Nanobody design against a Burkholderiaceae surface antigen domain

The target was a surface antigen domain-containing protein from Burkholderiaceae, and the sequence used may be one domain of it.

Target sequence: MTRHPLLRTTLLCAALLAPAAPAFAYLDTFIHGTVIGNMSQKESASLAQSVGKVLNDGTDGTMAPWTSPAQGKRKPIEGQLTPLRSKTDKGQSCRQLKMQLRRADQEDNWTGWFCKQSDGRWRSRKVADD

The binder was a 116-residue nanobody (VHH). Starting sequence: EVQLVESGGGQVETGGSLRLSCQASGSTDTPWFSAWFRQRPGKEREFVATIDYDTGKTTYGSSVKGRFTISRDNAKSTVYLQMNSLKPEDTAVYYCYAFGEWGSSWGQGTQVTVSS

Structure prediction before any mutation:
Amino acid sequence: MTRHPLLRTTLLCAALLAPAAPAFAYLDTFIHGTVIGNMSQKESASLAQSVGKVLNDGTDGTMAPWTSPAQGKRKPIEGQLTPLRSKTDKGQSCRQLKMQLRRADQEDNWTGWFCKQSDGRWRSRKVADD
Amino acid sequence: EVQLVESGGGQVETGGSLRLSCQASGSTDTPWFSAWFRQRPGKEREFVATIDYDTGKTTYGSSVKGRFTISRDNAKSTVYLQMNSLKPEDTAVYYCYAFGEWGSSWGQGTQVTVSS
Repeated sequence: MTRHPLLRTTLLCAALLAPAAPAFAYLDTFIHGTVIGNMSQKESASLAQSVGKVLNDGTDGTMAPWTSPAQGKRKPIEGQLTPLRSKTDKGQSCRQLKMQLRRADQEDNWTGWFCKQSDGRWRSRKVADD
Repeated sequence: EVQLVESGGGQVETGGSLRLSCQASGSTDTPWFSAWFRQRPGKEREFVATIDYDTGKTTYGSSVKGRFTISRDNAKSTVYLQMNSLKPEDTAVYYCYAFGEWGSSWGQGTQVTVSS
């Protein structure tokens, strides 16, 4: 019995062959939609308020937790809101935000840019390369 | 808060095409992103497509990739879903979605029925 493959190739190859995104790069702004698509209006409004607070007050690289408000028997949503980068674009303060949401075993991820308007509101828009 | 109205649903034969439209009104606020969801009979609501407002990048559910195209006309405040090569399993109520500083906005849904 000389053909037993040792752990050599199977373990090493499996660990190293998990590609991040072969040719598509869809995962950096991916939304599965299961969590967000099943939010109530109260839950989504609370999330939007927390996004605004993190954009105003959060520190780049620092995750801010969010938990959905209690609403009857609905299972809570746990969120992680992380500002990733900050820059000035077209004279506006702009921030890139990562949003991770989980309800039970379902998860959504989203990343996008926001720019602060003259009225203090944050709008999502294209941020130019510089 | 924006109001969303879908149109363009209907009945079509397998292999056919439909274009759904989602008109936004009631506010000049730009959503942070827009999407389409659908609910097939007896199933929970599922993701179909999204378009990021900041990059215009699109993402699709695996069952529709290559057949459906989401697009946006910002001047008309309208999001579209072009559905090609339709199959009976695409039969569902299709919902337009927007998320922004007000929270979620959902359309009322438009029925798409794909016959054999």

The site spanned a target helix around S44 to V51, strands around W110 to F114 and R121 to S124, and loops including H32 to G37. All three CDRs and part of the framework met it. Numbering runs sequentially along each chain and follows no antibody scheme. Every structure and every shift in binding described here was computed, and none was measured. Each trial changed the binder and was compared with the baseline, the best design up to that point.

1. T28Y changed a CDR1 residue with no steady target contact, and K57R a CDR2 lysine that formed a salt bridge with target D28. The variant was expected to be a much stronger binder and became the baseline. Y28 made no steady contact either, while R57 lacked the salt bridge and only grazed target F24, W110 and T111. These contacts did not explain the gain.

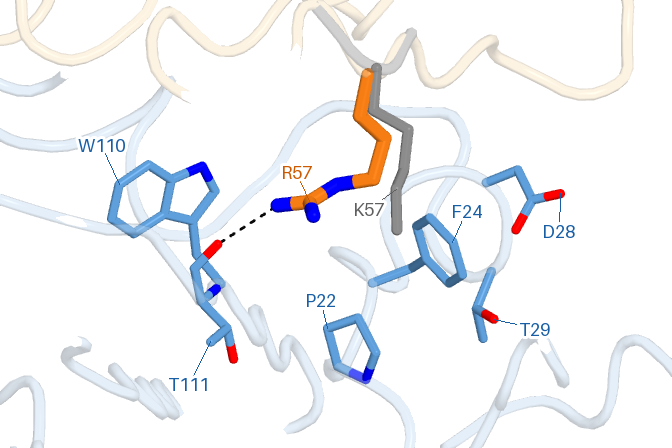
K57R, with the old side chain gray, the new one orange, and target residues including F24, D28, W110 and T111 blue. These views use one predicted model apiece and draw its polar contacts as dashes; the text goes by what most predictions agree on, which may be fewer bonds.

2. D29L replaced the CDR1 aspartate paired with target R121, and Y97D the CDR3 tyrosine resting against target I36. Together they were predicted to destabilize the complex severely, and both were dropped. No reliable binding arrangement emerged. Removing a charge partner for arginine and putting a charge beside isoleucine were both plausible causes.

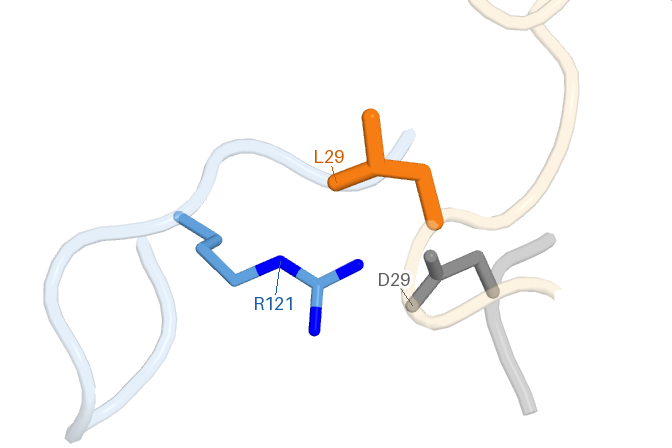
D29L overlaid on the baseline pose, with target R121.

3. D52R and R57M both fell in CDR2, where D52 lay against target W110 and R57 brushed F24, W110 and T111. Predicted binding was essentially unchanged, so the baseline stayed. R52 still met W110 and added a hydrogen bond to the target T111 backbone, while M57 had no steady contact. Binder F33, F37 and F99 gained nonpolar contacts, though F99 lost target A48. Position 52 apparently did not need a negative charge, although gains and losses may have cancelled.

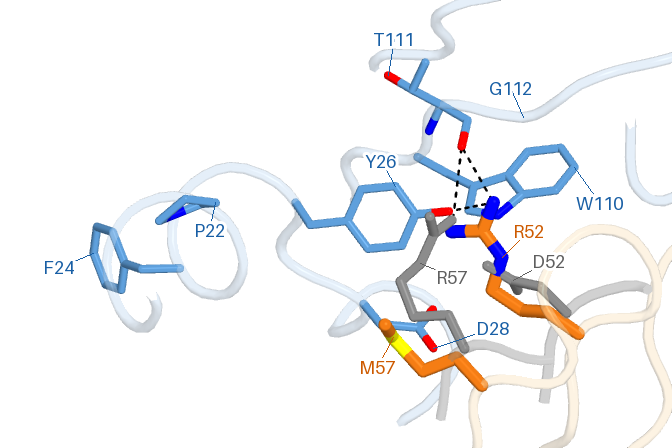
D52R and R57M near target F24, D28, W110 and T111.

4. D54Y and T59V also altered CDR2. D54 had packed against target G112 and R125 and hydrogen-bonded to the backbones of W113 and K126; T59 had no steady contact. A weaker binder was expected, and neither change was kept. Y54 lay against target S124 and R125 without either hydrogen bond, and V59 reached target F30. The added packing probably could not replace a short polar side chain fitted to the target backbone.

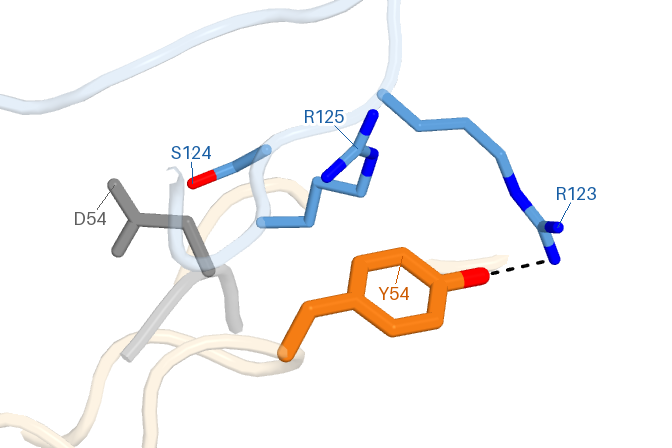
D54Y with target R123, S124 and R125, the old binder overlaid on the new pose.

5. D54V changed the same backbone-bonded aspartate, while R57N shortened the arginine that skimmed target F24, W110 and T111. The pair was predicted to destabilize the complex and was set aside. V54, like tyrosine before it, touched target S124 and R125 and lost both hydrogen bonds; N57 made no steady contact. The same loss with a large and a small replacement suggested that the aspartate's bonding mattered, though neither trial changed it alone.

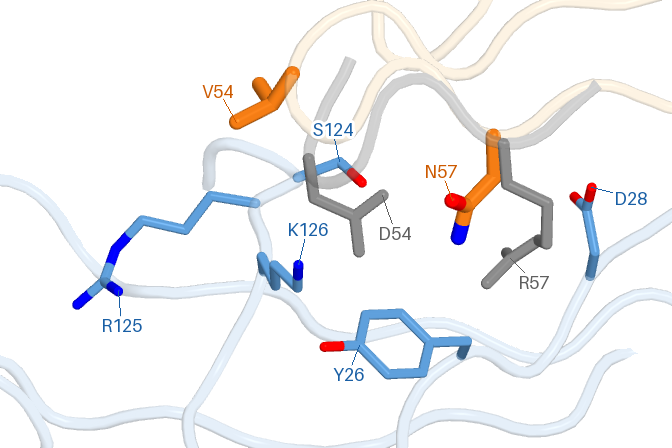
D54V and R57N near target Y26, D28 and S124 to K126, the old binder overlaid on the new pose.

6. Y53M replaced a CDR2 tyrosine in light contact with target S124, R125 and K126. S104Q replaced a CDR3 serine that hydrogen-bonded to target S44 through both backbone and side chain. This variant was expected to be a weaker binder and was not retained. M53 had no steady contact. Q104 kept the backbone bond to S44, packed against target M39 and S44, and bonded to the M39 backbone. Elsewhere, binder D29 lost its salt bridge to target R121. That loss, or removal of the tyrosine, may have outweighed the new contacts.

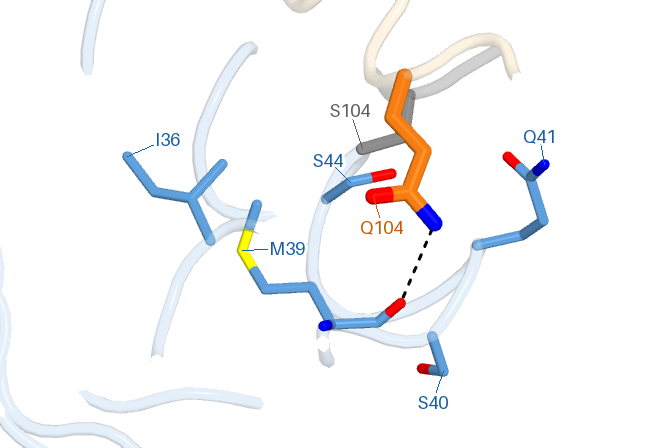
S104Q among target I36, M39, S40, Q41 and S44.

7. F33H changed the CDR1 phenylalanine lying against target I36 and W110, and Y53D the tyrosine at the edge of target S124 to K126. The prediction was a much weaker binder, and the baseline stood. The variant had no dependable pose. A more polar ring probably suited the hydrophobic patch poorly, but the loss of Y53 could also have contributed.

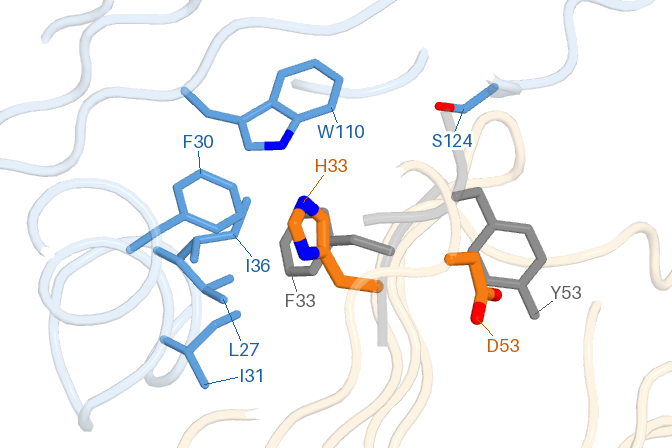
F33H and Y53D with target residues including I31, I36, W110 and S124.

8. R57H exchanged the arginine loosely touching target F24, W110 and T111, and S104A removed the hydroxyl bonded to target S44. These changes were predicted to destabilize the complex and were discarded. H57 packed against target Y26, while A104 bonded to target Q41 and S44 through its backbone only. Losing the polar side chain at 104 was a plausible cost, inseparable here from losing the arginine.

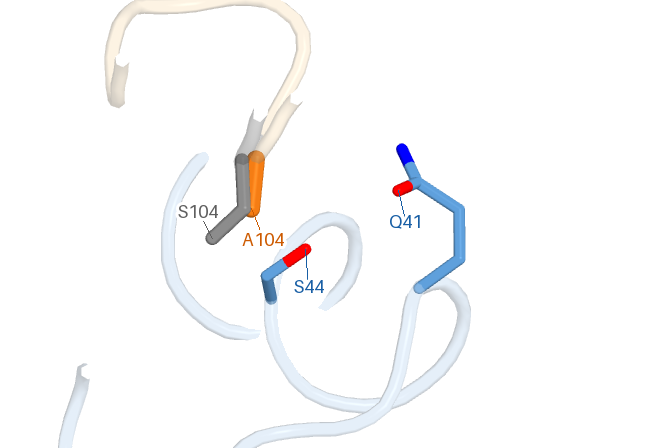
S104A beside target Q41 and S44.

9. Y97K and S104Y changed two CDR3 residues, the tyrosine against target I36 and the serine bonded to target S44. A far weaker binder was expected, so neither went forward. No pose could be assigned with confidence. Both charges had now been tried at 97 with similar results, consistent with I36 preferring a nonpolar neighbor, although a bulky ring at 104 might also have crowded the helix.

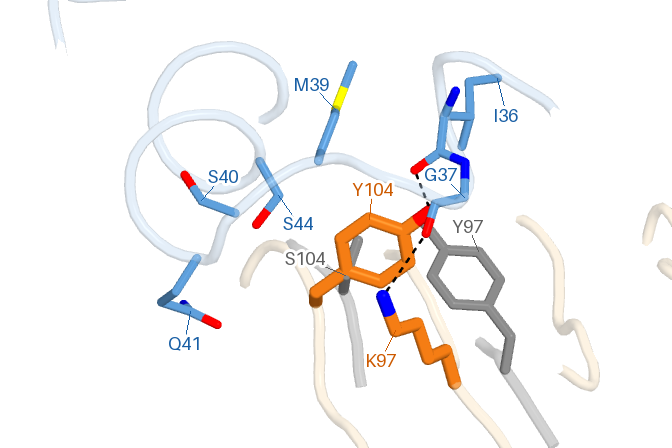
Y97K and S104Y near target I36, G37, M39, Q41 and S44.

10. T30S trimmed a CDR1 residue that just reached target R123, and G56D added a side chain at a CDR2 position with no steady contact. The pair was predicted to stabilize the complex and entered the baseline. S30 still only grazed R123, and D56 made no steady contact. However, binder D29 now packed against target R121, D54 gained a backbone hydrogen bond to target S124, and R57 bonded to target T29. The benefit was probably indirect, arising from how the loops sat.

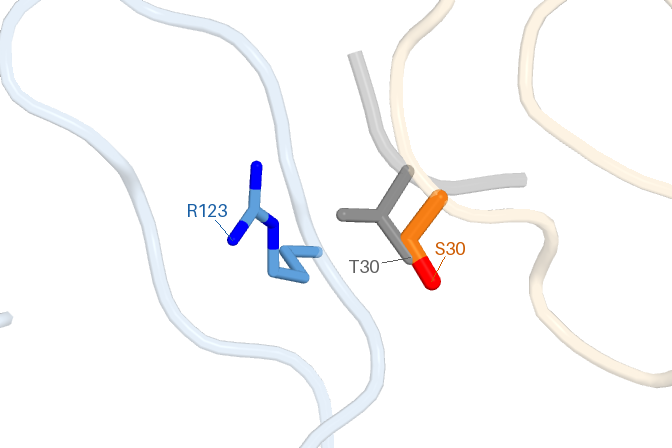
T30S next to target R123.

11. D29Y replaced the aspartate that by now formed salt bridges with target R121 and R123, and T59S shortened a CDR2 residue in slight contact with target F30. The variant was expected to bind about as well as the baseline, which was retained. Neither new residue made a steady contact. Binder W32 also lost its hydrogen bond to the target W122 backbone, and R57 its bond to target T29. The contacts did not explain this tolerance, but it suggested that the salt bridges were dispensable, making Y97D the likelier problem in trial 2.

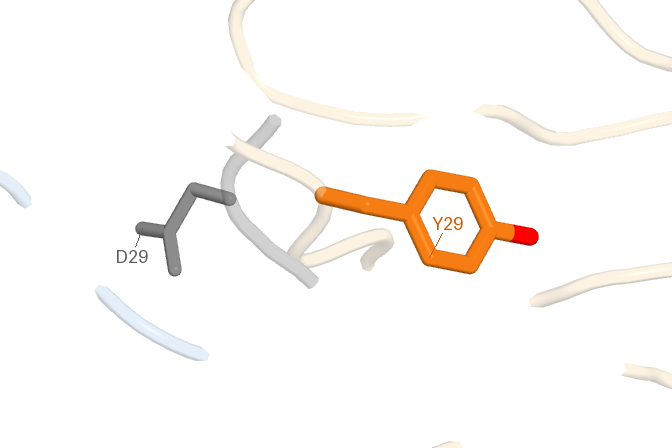
D29Y, with the old binder overlaid on the new pose and no target residue close enough to draw.

12. F99T and G103Q altered CDR3 where it faced the target helix. F99 had packed against S44, L47 and A48, and G103 had skimmed Q41, S44, A45 and A48. Strong destabilization of the complex was predicted, and both changes were rejected. No trustworthy pose was found. Threonine probably covered too little of the helix, and there may have been no room for a side chain at 103.

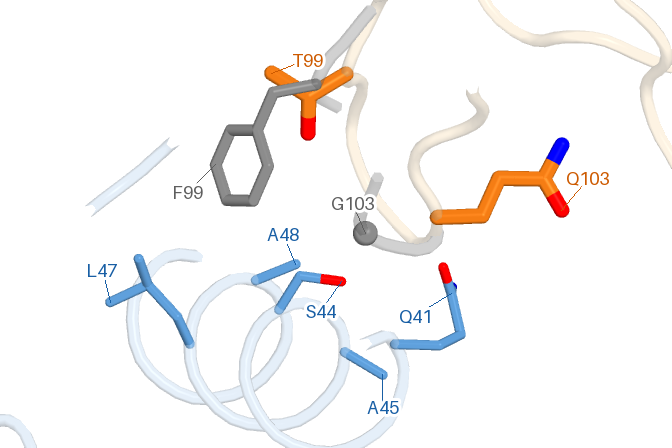
F99T and G103Q overlaid on the baseline pose, with target Q41, S44, A45, L47 and A48.

13. D52N neutralized the CDR2 aspartate that packed against and hydrogen-bonded to target W110. S104Q again replaced the serine bonded to target S44, whose backbone here also bonded to Q41. The result was expected to be a stronger binder and became the baseline. N52 kept both W110 contacts and added a bond to the target T111 backbone, plausibly because an amide can donate as well as accept hydrogen bonds. Q104 made the same contacts with target M39 and S44 as in trial 6. Binder R45 and T59 gained bonds to the backbones of target G37 and T29, respectively, and F99 reached M39. The contrast with trial 6 cast suspicion on Y53M, though the baselines differed and neither amide was tested alone.

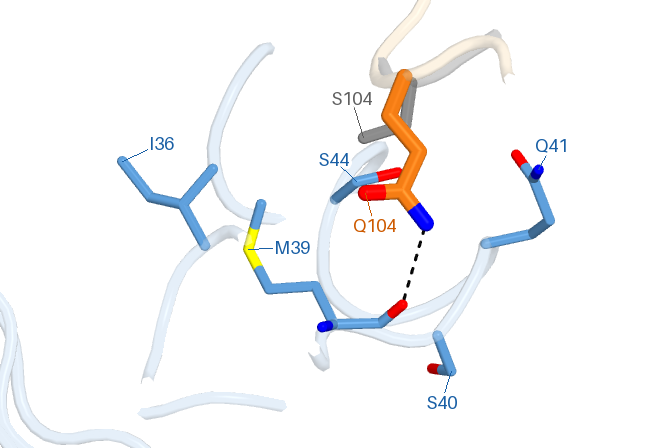
S104Q with target I36, M39, S40, Q41 and S44.

14. F33T removed the CDR1 ring packed against target I31, I36 and W110, and F99Y added a hydroxyl to the CDR3 ring against target M39, S44, L47 and A48. The complex was predicted to be greatly destabilized, and the baseline held. The binder shifted, and T33 had no steady contact. Y99 kept its helix packing and bonded to the S44 and A48 backbones, but lost M39. Binder F47 and T50 left target I31, and R45 lost its bond to target G37. As in trial 7, losing F33 was a likely cause, though the new hydroxyl might also have displaced the binder.

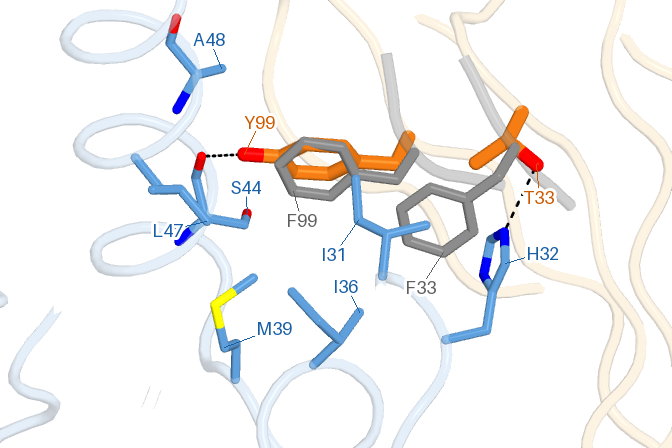
F33T and F99Y among target I31, I36, M39, S44, L47 and A48.

15. T59R replaced the CDR2 threonine bonded to the target T29 backbone, and Q104N shortened the CDR3 glutamine engaging target M39 and S44. The changes were predicted neither to stabilize nor to destabilize the complex appreciably, and were not adopted. R59 merely brushed target F30. N104 no longer packed against M39, but kept the bond to its backbone and added a side-chain bond to S44. Other contacts were traded, with binder Y97 gaining a bond to the target I36 backbone and W32 losing its bond to target W122. Either amide seemed to suit position 104.

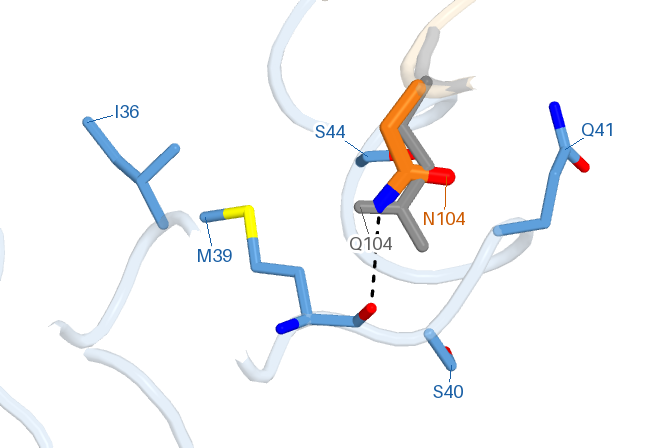
Q104N beside target I36, M39, S40, Q41 and S44.

16. F99V replaced the ring against target M39, S44, L47 and A48, and G103S the glycine just touching target S44, A45 and A48. This design was expected to be a much weaker binder and was not kept. It had no reliable pose. As in trial 12, a smaller residue at 99 came with a larger one at 103, so lost packing and crowding remained equally possible explanations.

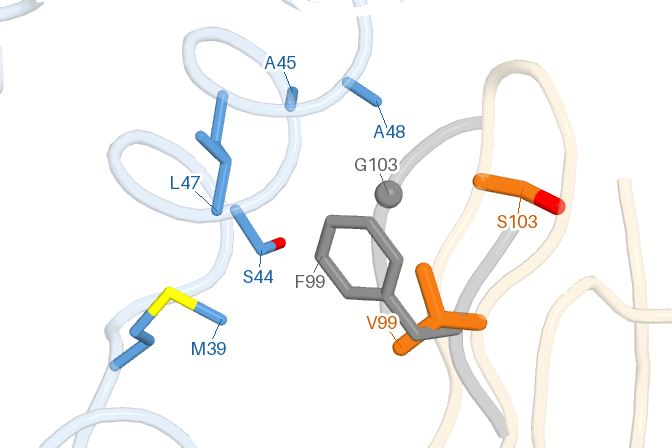
F99V and G103S overlaid on the baseline pose, with target M39, S44, A45, L47 and A48.

The best design came from trial 13 and carried T28Y, T30S, D52N, G56D, K57R and S104Q. It had a confidently modelled interface and was expected to be a much stronger binder than the starting nanobody.

Final sequence: EVQLVESGGGQVETGGSLRLSCQASGSYDSPWFSAWFRQRPGKEREFVATINYDTDRTTYGSSVKGRFTISRDNAKSTVYLQMNSLKPEDTAVYYCYAFGEWGQSWGQGTQVTVSS

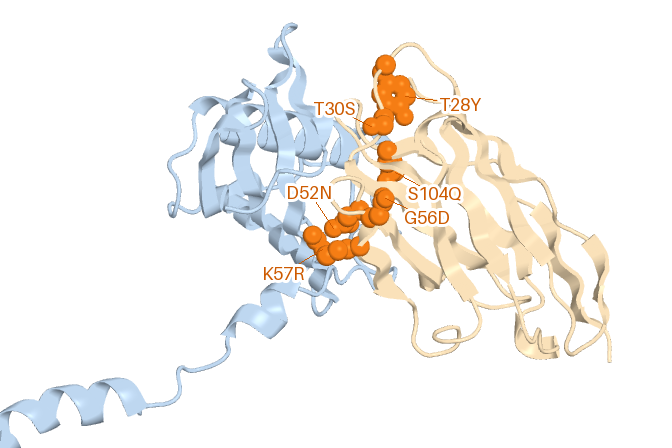
The final complex, with the target pale blue, the binder pale orange, and side chains that differ from the start as orange spheres.

For this target, the predictions favored an aromatic core: binder F33 against target I31, I36 and W110, Y97 against I36, and F99 against the helix, with glycine retained at 103. Binder W32, lying against target A48, V51, F114 and S124, was never varied. Neither were the framework contacts F37, F47 and W106 or the E101 salt bridge to target R121, so their importance rested on the models alone.

Around that core, the predictions favored polar side chains able to reach the target backbone: D54 at W113, N52 at T111, and glutamine or asparagine at 104 for M39. Y28 with R57, and S30 with D56, were favored as pairs despite little direct contact, and Y53 appeared worth keeping. The D29 salt bridges seemed optional, and position 59 tolerated substitution. Because every trial combined two changes, the warnings were also inferences: avoid smaller or more polar residues at 33 and 99, a charge at 97, a side chain at 103, and tyrosine or valine in place of D54.